# Side-chain swaps in a nanobody against a ribonuclease P protein

The nanobody covers a helical stretch near the N-terminus of the ribonuclease P protein component from Verrucomicrobiota, together with a second short helix and the adjoining loops and strands. All structures and binding effects described here are computed, not measured at the bench.

Target sequence: MRLTRKRRMRQWGEFQIVRNGGKSAAGKYLVLGKLEGEMALDRRFGLITSKKAGKAVTRNLLRRRFREIIRKHGDNLHQNVMLVTIARWRASQATFQQLEADWIKTAKRLKIWHEQPIDPS

Starting nanobody: QVQLQESGGGLVQAGGSLRLSCVASGRTSGLNRMVWFRQAPGKERKFVAAIRDKRKLYAESVKGRFTISRDNAKNTVHLQMNSLKPEDTAVYYCHSIDSRTYREYWGKGTQVTVSS

Folding the sequences together gives this model.
Amino acid sequence: MRLTRKRRMRQWGEFQIVRNGGKSAAGKYLVLGKLEGEMALDRRFGLITSKKAGKAVTRNLLRRRFREIIRKHGDNLHQNVMLVTIARWRASQATFQQLEADWIKTAKRLKIWHEQPIDPS
Amino acid sequence: QVQLQESGGGLVQAGGSLRLSCVASGRTSGLNRMVWFRQAPGKERKFVAAIRDKRKLYAESVKGRFTISRDNAKNTVHLQMNSLKPEDTAVYYCHSIDSRTYREYWGKGTQVTVSS
């Protein structure tokens, strides 16, 4: 999946709509929040890294890792889903493979995972 | 170049009703999802209701009491607020994000005050 600017959630109002109108599930290292269906504008991705996840360098590394996970697996999600990935404080202690596995497992619990990717182009 | 203007706020007794309106003007074709937020004094803005096409979404605290609707011919979104409570007291804001540019637009808000 290409993670273009169109696919990146940036606006406070978007995060609030997912938080208050959507559903969430917690993994070991992260929380996923979703809003899906016609209310979602597009397949869009937001990231939240709290100060509890570490200093700025650590949080930037976590953002890069989550963007890579989204690039690898974003096409396995249902269409028309807004998904927020929230790093828990343990996220800085995880390997990339642990974050990736936790992200996929949590997406499956939210029932937004397609085993066959939706063709991006 | 989008403007959102709320109206219909005011003072009302608990148990009463108000109808808010939000008129969109300018380049409105990308405003597919229209949203109401509210902000009580000293608190963060909170989601109230959203409408896109035929789908509606409500915060749990307002389900069954508030109804969102849209008149596309007038570029107007309404929020019918019934069974009002003092905790509904807030400035109510109209919100949208342009579906092509992802620019965020807010109205200036309308005050709703519910007295006990």

Numbering runs sequentially along each chain and follows no antibody scheme. Swaps are always in the binder, and each candidate is compared with the current lead, initially the starting nanobody.

Candidate 1. Ile51 to Tyr changes a CDR2 residue that grazes target Met39, and Tyr102 to Leu changes a CDR3 ring lying against target Lys6 and Arg44. The model suggests that the pair lowers affinity. Both new residues keep the same partners, so the contacts do not explain the loss.

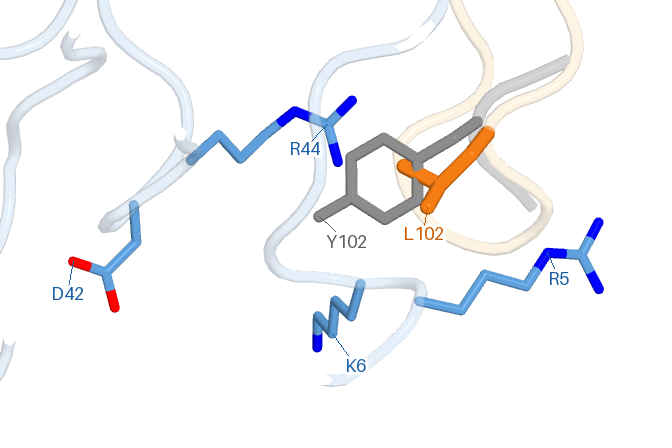
Tyr102 to Leu near target Lys6, Asp42 and Arg44, with the old side chain gray, the new one orange and target residues blue. Dashes in these pictures mark polar contacts in a single prediction; only those that persist from model to model count as bonds in the text.

Candidate 2. Arg33 to Lys, Val35 to Met and Ile51 to Trp are combined. In CDR1, Arg33 hydrogen-bonds to the target's Met39 backbone and rests on Met39 and Leu41, while Val35 touches target Ile17; Ile51 skims Met39. Scoring places predicted binding far below the current lead. No reliable binding mode emerges. Lysine may not reproduce arginine's hydrogen bonding, and the larger residues may crowd the site.

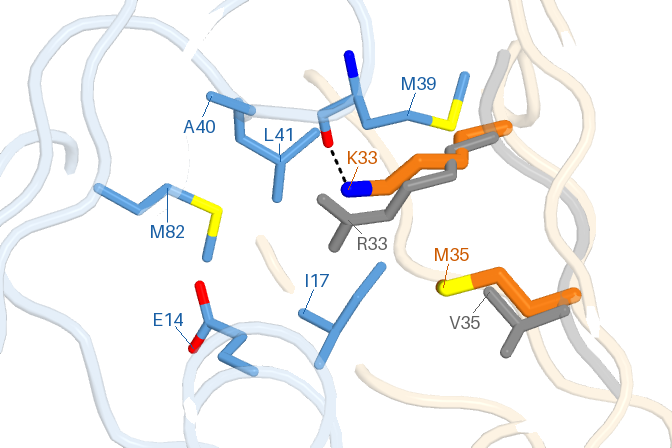
Arg33 to Lys and Val35 to Met beside target Ile17, Met39 and Leu41.

Candidate 3. Ile97 to Pro and Glu104 to Pro alter CDR3. Ile97 contacts target Gln11, Glu14 and Leu41, while Glu104 meets Gln11 and hydrogen-bonds to the target's Gly13 backbone. The change is predicted to hurt binding. Pro97 only brushes Leu41, Pro104 keeps Gln11 without the hydrogen bond, and binder His95 leaves Gly13, although Tyr102 gains Leu41. Two rigid prolines may distort the loop.

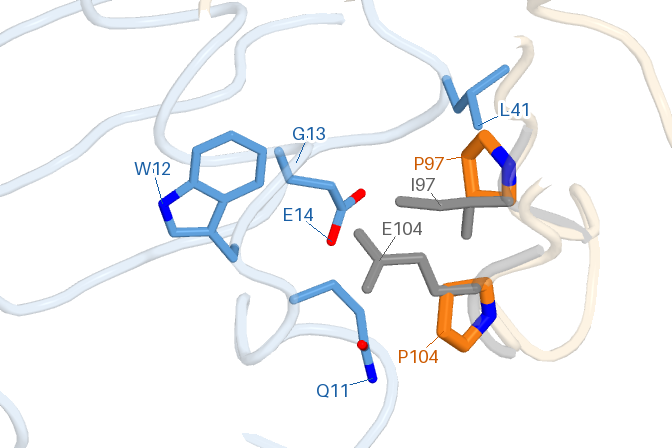
Ile97 to Pro and Glu104 to Pro near target Gln11, Gly13, Glu14 and Leu41.

Candidate 4. Ala50 to Glu and Arg55 to Gly replace CDR2 residues that respectively touch target Met39 and form a salt bridge with target Glu38. When both are applied, modelled binding weakens sharply. The binder cannot be placed with confidence. A carboxylate probably suits the nonpolar methionine poorly, and glycine leaves no side chain against Glu38.

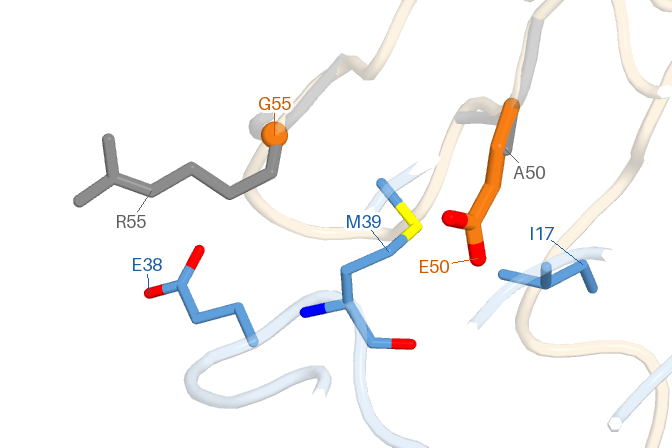
Ala50 to Glu and Arg55 to Gly, overlaid on the earlier pose, near target Glu38 and Met39.

Candidate 5. Here Arg52 to Leu, Ile97 to Phe and Tyr102 to Trp are examined. Arg52, in CDR2, hydrogen-bonds to the backbone of target Glu38 and Ala40 and leans on Met39. Ile97 meets target Gln11, Glu14 and Leu41, and Tyr102 meets Lys6 and Arg44. Predicted binding is greatly diminished, with no dependable pose. Leucine's side chain cannot donate hydrogen bonds, and the bulkier rings may not fit.

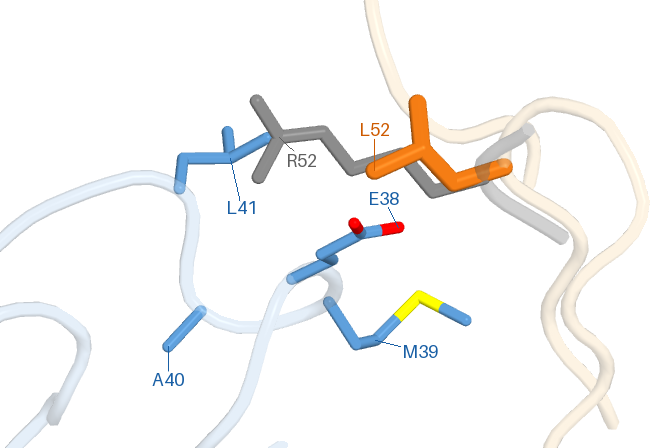
Arg52 to Leu beside target Glu38, Met39, Ala40 and Leu41.

Candidate 6. Arg33 to Lys and Arg52 to Tyr replace both arginines that hydrogen-bond to the target backbone from Glu38 to Ala40. The model suggests much lower affinity and settles on no convincing pose. Guanidinium groups can donate several hydrogen bonds to exposed carbonyls, so these two may anchor the segment together.

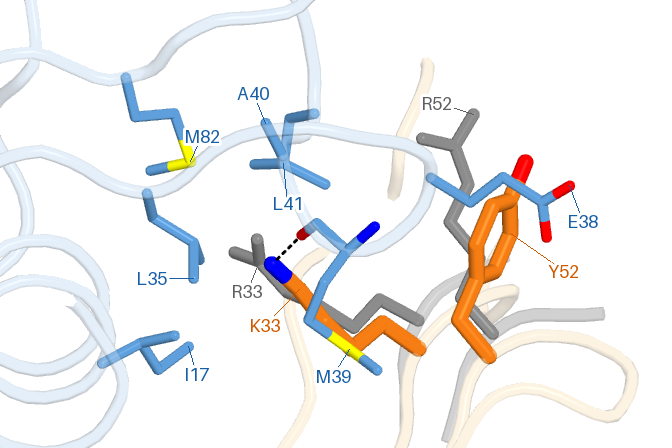
Arg33 to Lys and Arg52 to Tyr around target Glu38, Met39, Ala40 and Leu41.

Candidate 7. Arg52 to Tyr again replaces the partner of the target's Glu38 and Ala40 backbone, now with His95 to Met, a CDR3 position against target Gly13. Scoring puts predicted binding below the current lead. Tyr52 covers target Glu38, Met39 and Leu41 without hydrogen bonds, Met95 keeps Gly13, and binder Glu104 gains a bond to the target's Trp12 backbone. The milder loss than in candidate 6 suggests that keeping Arg33 matters.

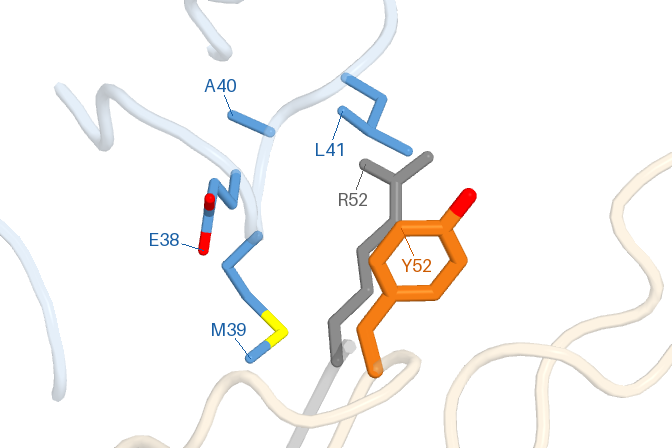
Arg52 to Tyr beside target Glu38, Met39, Ala40 and Leu41.

Candidate 8. Arg33 to Ala and Glu104 to Asp shorten residues that hydrogen-bond to the backbone of target Met39 and Gly13, respectively. The change is expected to hurt binding severely. No trustworthy complex forms, plausibly because alanine cannot supply the first bond and aspartate falls short of the second.

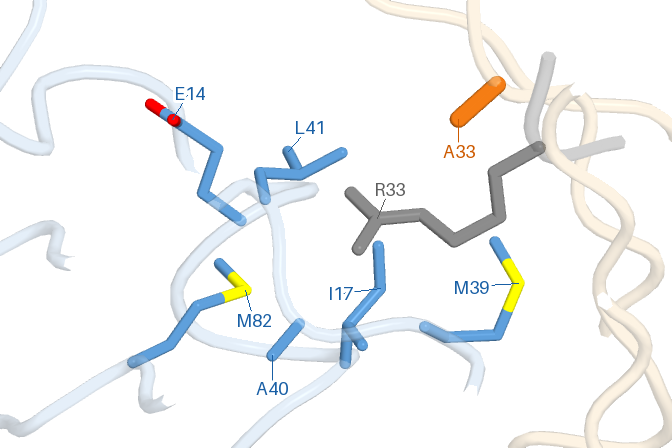
Arg33 to Ala near target Glu14, Ile17, Met39 and Leu41.

Candidate 9. Arg33 to Lys and Ile97 to Thr alter two residues touching target Leu41; Arg33 also holds Met39, and Ile97 meets Gln11 and Glu14. With these applied, computed binding weakens greatly and the pose is unresolved. This third loss with Lys33 suggests that charge alone cannot replace arginine, although other swaps accompany it each time.

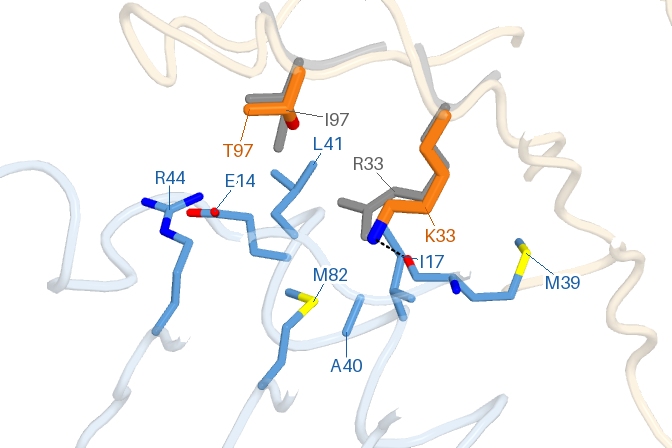
Arg33 to Lys and Ile97 to Thr near target Glu14, Met39 and Leu41.

Candidate 10. Here Asp53 to Asn and Lys56 to Thr are examined in CDR2. Asp53 has no stable target contact, and Lys56 grazes target Met39. Predicted binding is enhanced, and this becomes the current lead. Asn53 touches and hydrogen-bonds to target Glu38, while Thr56 remains peripheral. A neutral amide probably suits the neighborhood of Glu38 better than another negative charge.

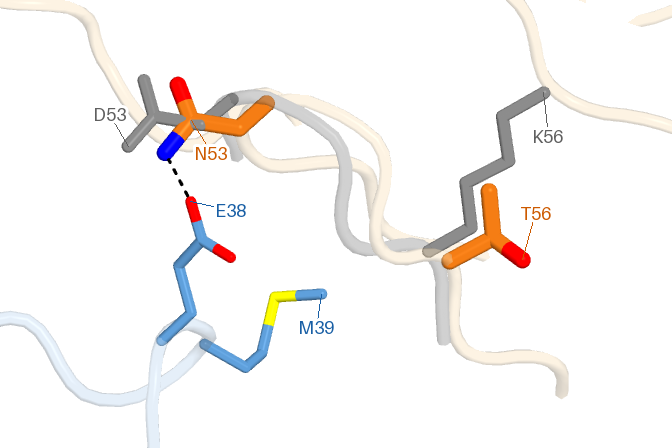
Asp53 to Asn and Lys56 to Thr near target Glu38 and Met39.

Candidate 11. Arg52 to Ser replaces the arginine spanning target Glu38 to Leu41. Tyr102 to Arg replaces a ring that contacts target Lys6 and Arg44 and, in this lead, hydrogen-bonds to Asp42. The model suggests reduced affinity. Ser52 bonds to Glu38, and Arg102 forms a salt bridge with Asp42 but approaches positively charged target Arg7. The pose shifts, pulling binder framework residues Phe37 and Arg45 off target Trp12, which may outweigh the new bonds.

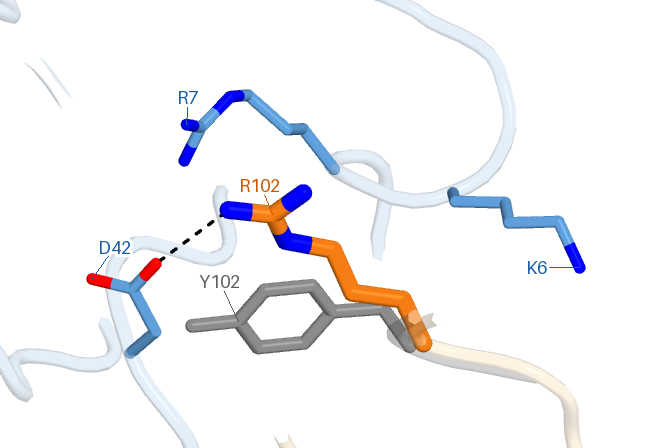
Tyr102 to Arg near target Lys6, Arg7 and Asp42, with the old binder overlaid on the new pose.

Candidate 12. Arg33 to Ala, Leu57 to Gln and Tyr102 to Arg are combined. Arg33 contacts target Ile17, Met39 and Leu41; Leu57, in CDR2, covers target Gly21 and Met39; Tyr102 meets target Lys6, Asp42 and Arg44. Scoring places predicted binding far beneath the current lead. No credible pose remains, perhaps because Met39 loses two favorable partners while positive charge enters an already basic region.

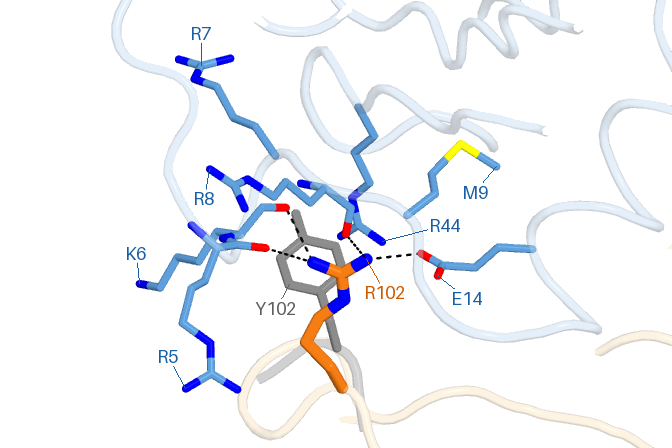
Tyr102 to Arg among target Arg5, Lys6, Arg7, Arg8 and Arg44.

Candidate 13. Tyr102 to Phe and Glu104 to Leu replace residues that hydrogen-bond to target Asp42 and the Gly13 backbone, respectively. The change hurts modelled binding. Both nonpolar replacements still touch the target, but the two bonds vanish, and binder Phe37 and Arg45 leave target Trp12. New bonds from binder Arg33 to Glu14 and Phe47 to Gln16 apparently do not compensate.

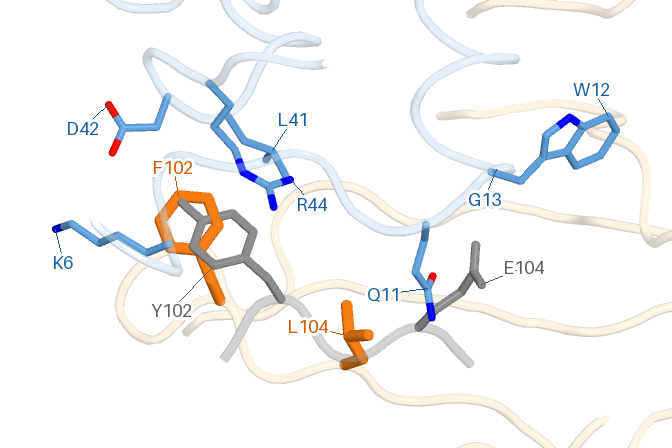
Tyr102 to Phe and Glu104 to Leu near target Gln11, Gly13, Asp42 and Arg44.

Candidate 14. Thr56 to Phe changes a residue at the fringe of target Met39, and Glu104 to Trp changes the partner of target Gln11 and Gly13. When they are applied, binding is expected to weaken. Phe56 stays marginal, Trp104 touches Gln11 without bonding to Gly13, and binder Asn53 no longer rests on target Glu38. Bulk seems a poor substitute for the glutamate's hydrogen bond.

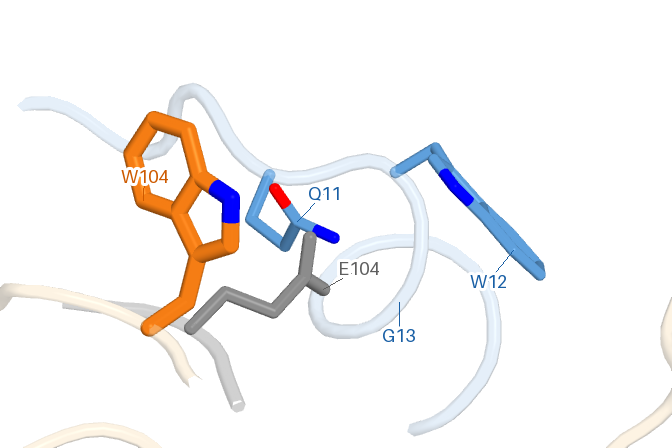
Glu104 to Trp beside target Gln11, Trp12 and Gly13.

Candidate 15. Here Ala50 to Leu, Leu57 to Phe and Ile97 to Val are examined. Ala50 and Leu57 touch target Met39, Leu57 also touches Gly21, and Ile97 meets target Gln11 and Glu14. Predicted binding is sharply diminished. Leu50 and Phe57 keep their partners, Val97 trades Gln11 for Leu41, and binder Arg33 pairs with Glu14. However, Arg33 no longer lies against Met39, and binder Phe37 and Phe47 lose target Trp12 and Ile17, respectively. Extra bulk around Met39 may wedge the surfaces apart.

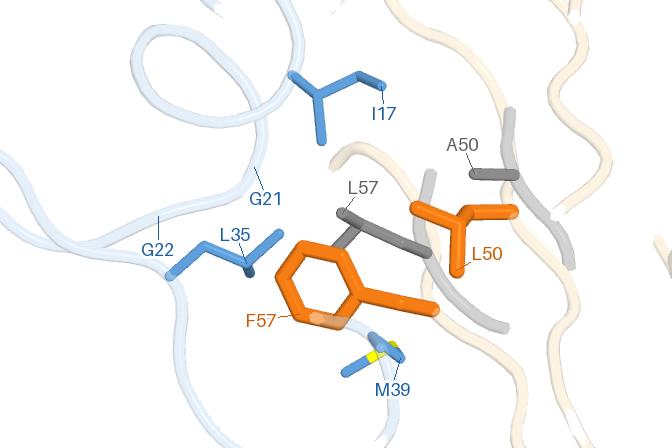
Ala50 to Leu and Leu57 to Phe around target Ile17, Gly21 and Met39.

Candidate 16. Asn53 to Ser and Leu57 to Gly shrink the residue bonded to target Glu38 and the one covering target Gly21 and Met39. The model suggests far lower affinity. Ser53 only brushes Glu38, while Gly57 hardly reaches Met39 and loses Gly21. A hydrogen bond disappears, and the nonpolar patch is probably left underfilled.

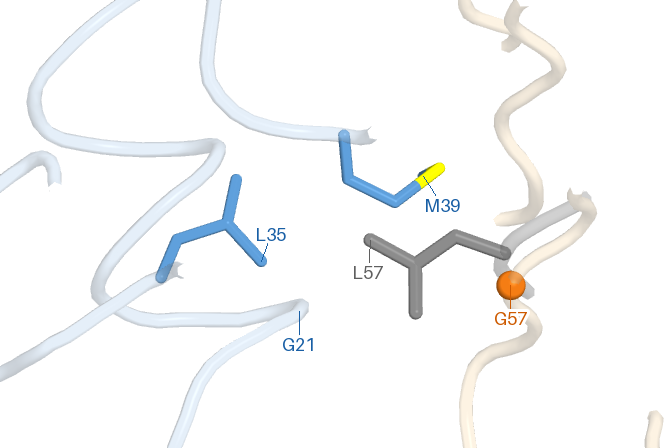
Leu57 to Gly near target Gly21, Leu35 and Met39.

Candidate 17. Asn32 to Glu changes a CDR1 residue without lasting target contact, and Ile97 to Val trims the partner of target Gln11 and Glu14. Scoring places predicted binding above the current lead, so both swaps carry forward. Glu32 grazes target Leu41, and Val97 keeps Glu14. Binder Arg33 gains a salt bridge with Glu14, though it also nears target Arg44. Valine may make room for that bridge, which also appears with Val97 in candidate 15, but candidate 13 forms it without valine.

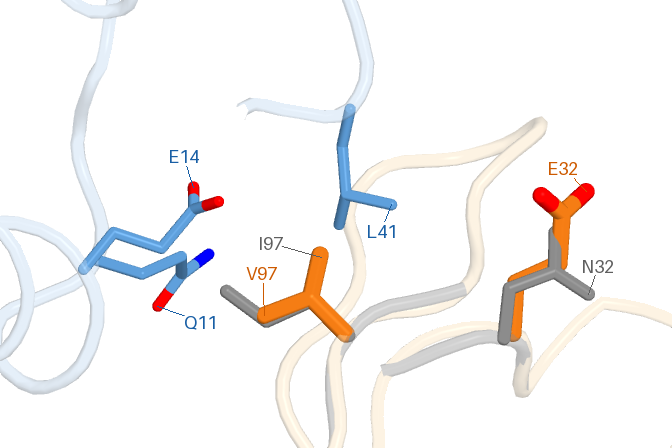
Asn32 to Glu and Ile97 to Val near target Gln11, Glu14 and Leu41.

Candidate 18. Asn53 to Lys, Arg55 to Phe and Arg103 to Pro are combined. Asn53 hydrogen-bonds to target Glu38, Arg55 now simply rests against it, and Arg103, in CDR3, has no steady partner. The change is predicted to help binding and gives the new current lead. Phe55 lies on Glu38, while Lys53 and Pro103 only skim Glu38 and target Gln11, respectively. Binder Arg52 gains a salt bridge with Glu38, and Thr101 a backbone hydrogen bond with target Arg10. Proline may steady CDR3, though no swap is isolated.

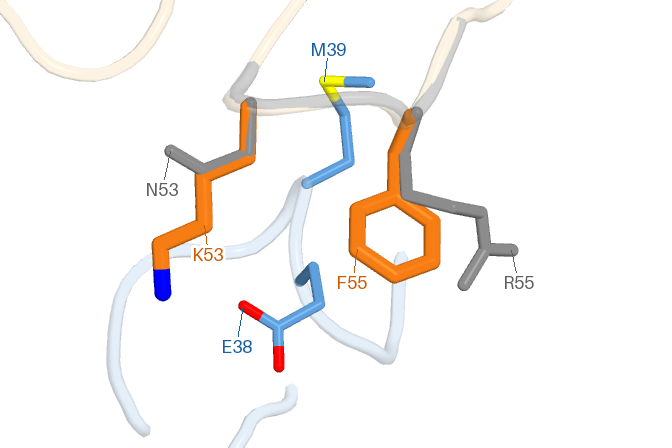
Asn53 to Lys and Arg55 to Phe beside target Glu38 and Met39.

Candidate 19. Ile51 to Pro alters a residue that grazes target Met39, and Leu57 to Gly removes the side chain over Gly21 and Met39. With both applied, predicted binding weakens drastically and no reliable pose is found. Glycine probably uncovers the methionine, as in candidate 16, and proline may disturb the start of CDR2.

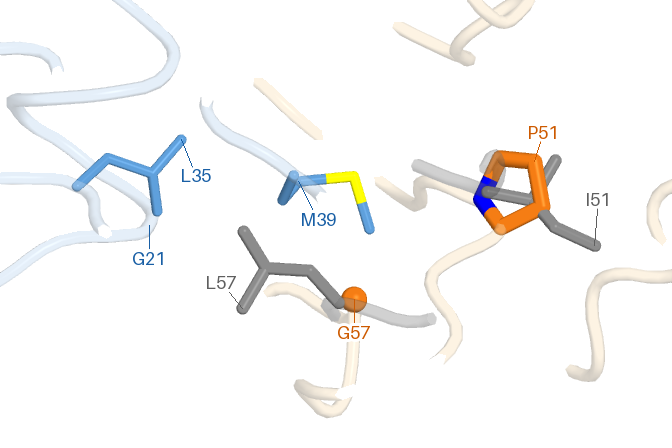
Ile51 to Pro and Leu57 to Gly, overlaid on the earlier pose, near target Gly21, Leu35 and Met39.

The best design is candidate 18, which has a confidently modelled interface and is predicted to bind far better than the start. It carries Glu32, Lys53, Phe55, Thr56, Val97 and Pro103.

Final nanobody: QVQLQESGGGLVQAGGSLRLSCVASGRTSGLERMVWFRQAPGKERKFVAAIRKKFTLYAESVKGRFTISRDNAKNTVHLQMNSLKPEDTAVYYCHSVDSRTYPEYWGKGTQVTVSS

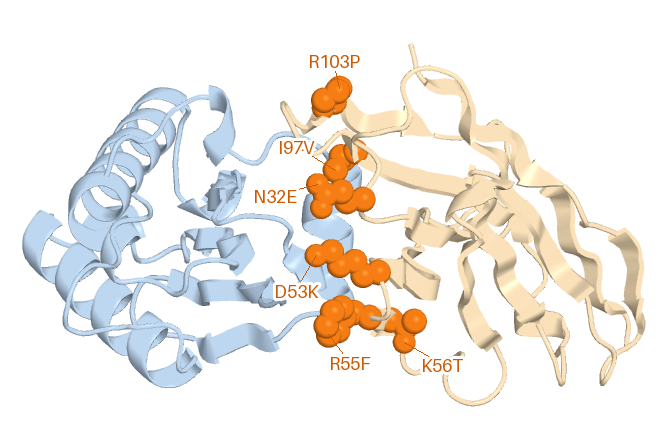
The final complex, with the target pale blue, the binder pale orange and side chains differing from the start as orange spheres.

Because swaps always come in groups, preferences at single positions are inferences. The predictions favor arginines at binder positions 33 and 52, which hydrogen-bond to the target backbone at Met39 and Glu38 and form salt bridges with Glu14 and Glu38. Target Met39 suits closely fitted nonpolar partners, a small Ala50 and a medium-sized Leu57. Near target Glu38, position 53 fares better with asparagine or lysine than with aspartate, and position 55 accepts phenylalanine.

Along the target's N-terminal helix, the predictions favor Glu104 for the Gly13 backbone, a compact Val97 against Glu14, and Tyr102 reaching from Gln11 to Leu41 and Arg44. Binder Val35, Phe37, Arg45, Phe47 and Trp106 together cover target Trp12 and Ile17. The computed results argue against replacing either anchoring arginine, crowding, stripping or adding charge to the patch around Met39, trading the hydrogen bonds of Tyr102 and Glu104 for nonpolar bulk, and placing positive charge beside target Lys6 and Arg7.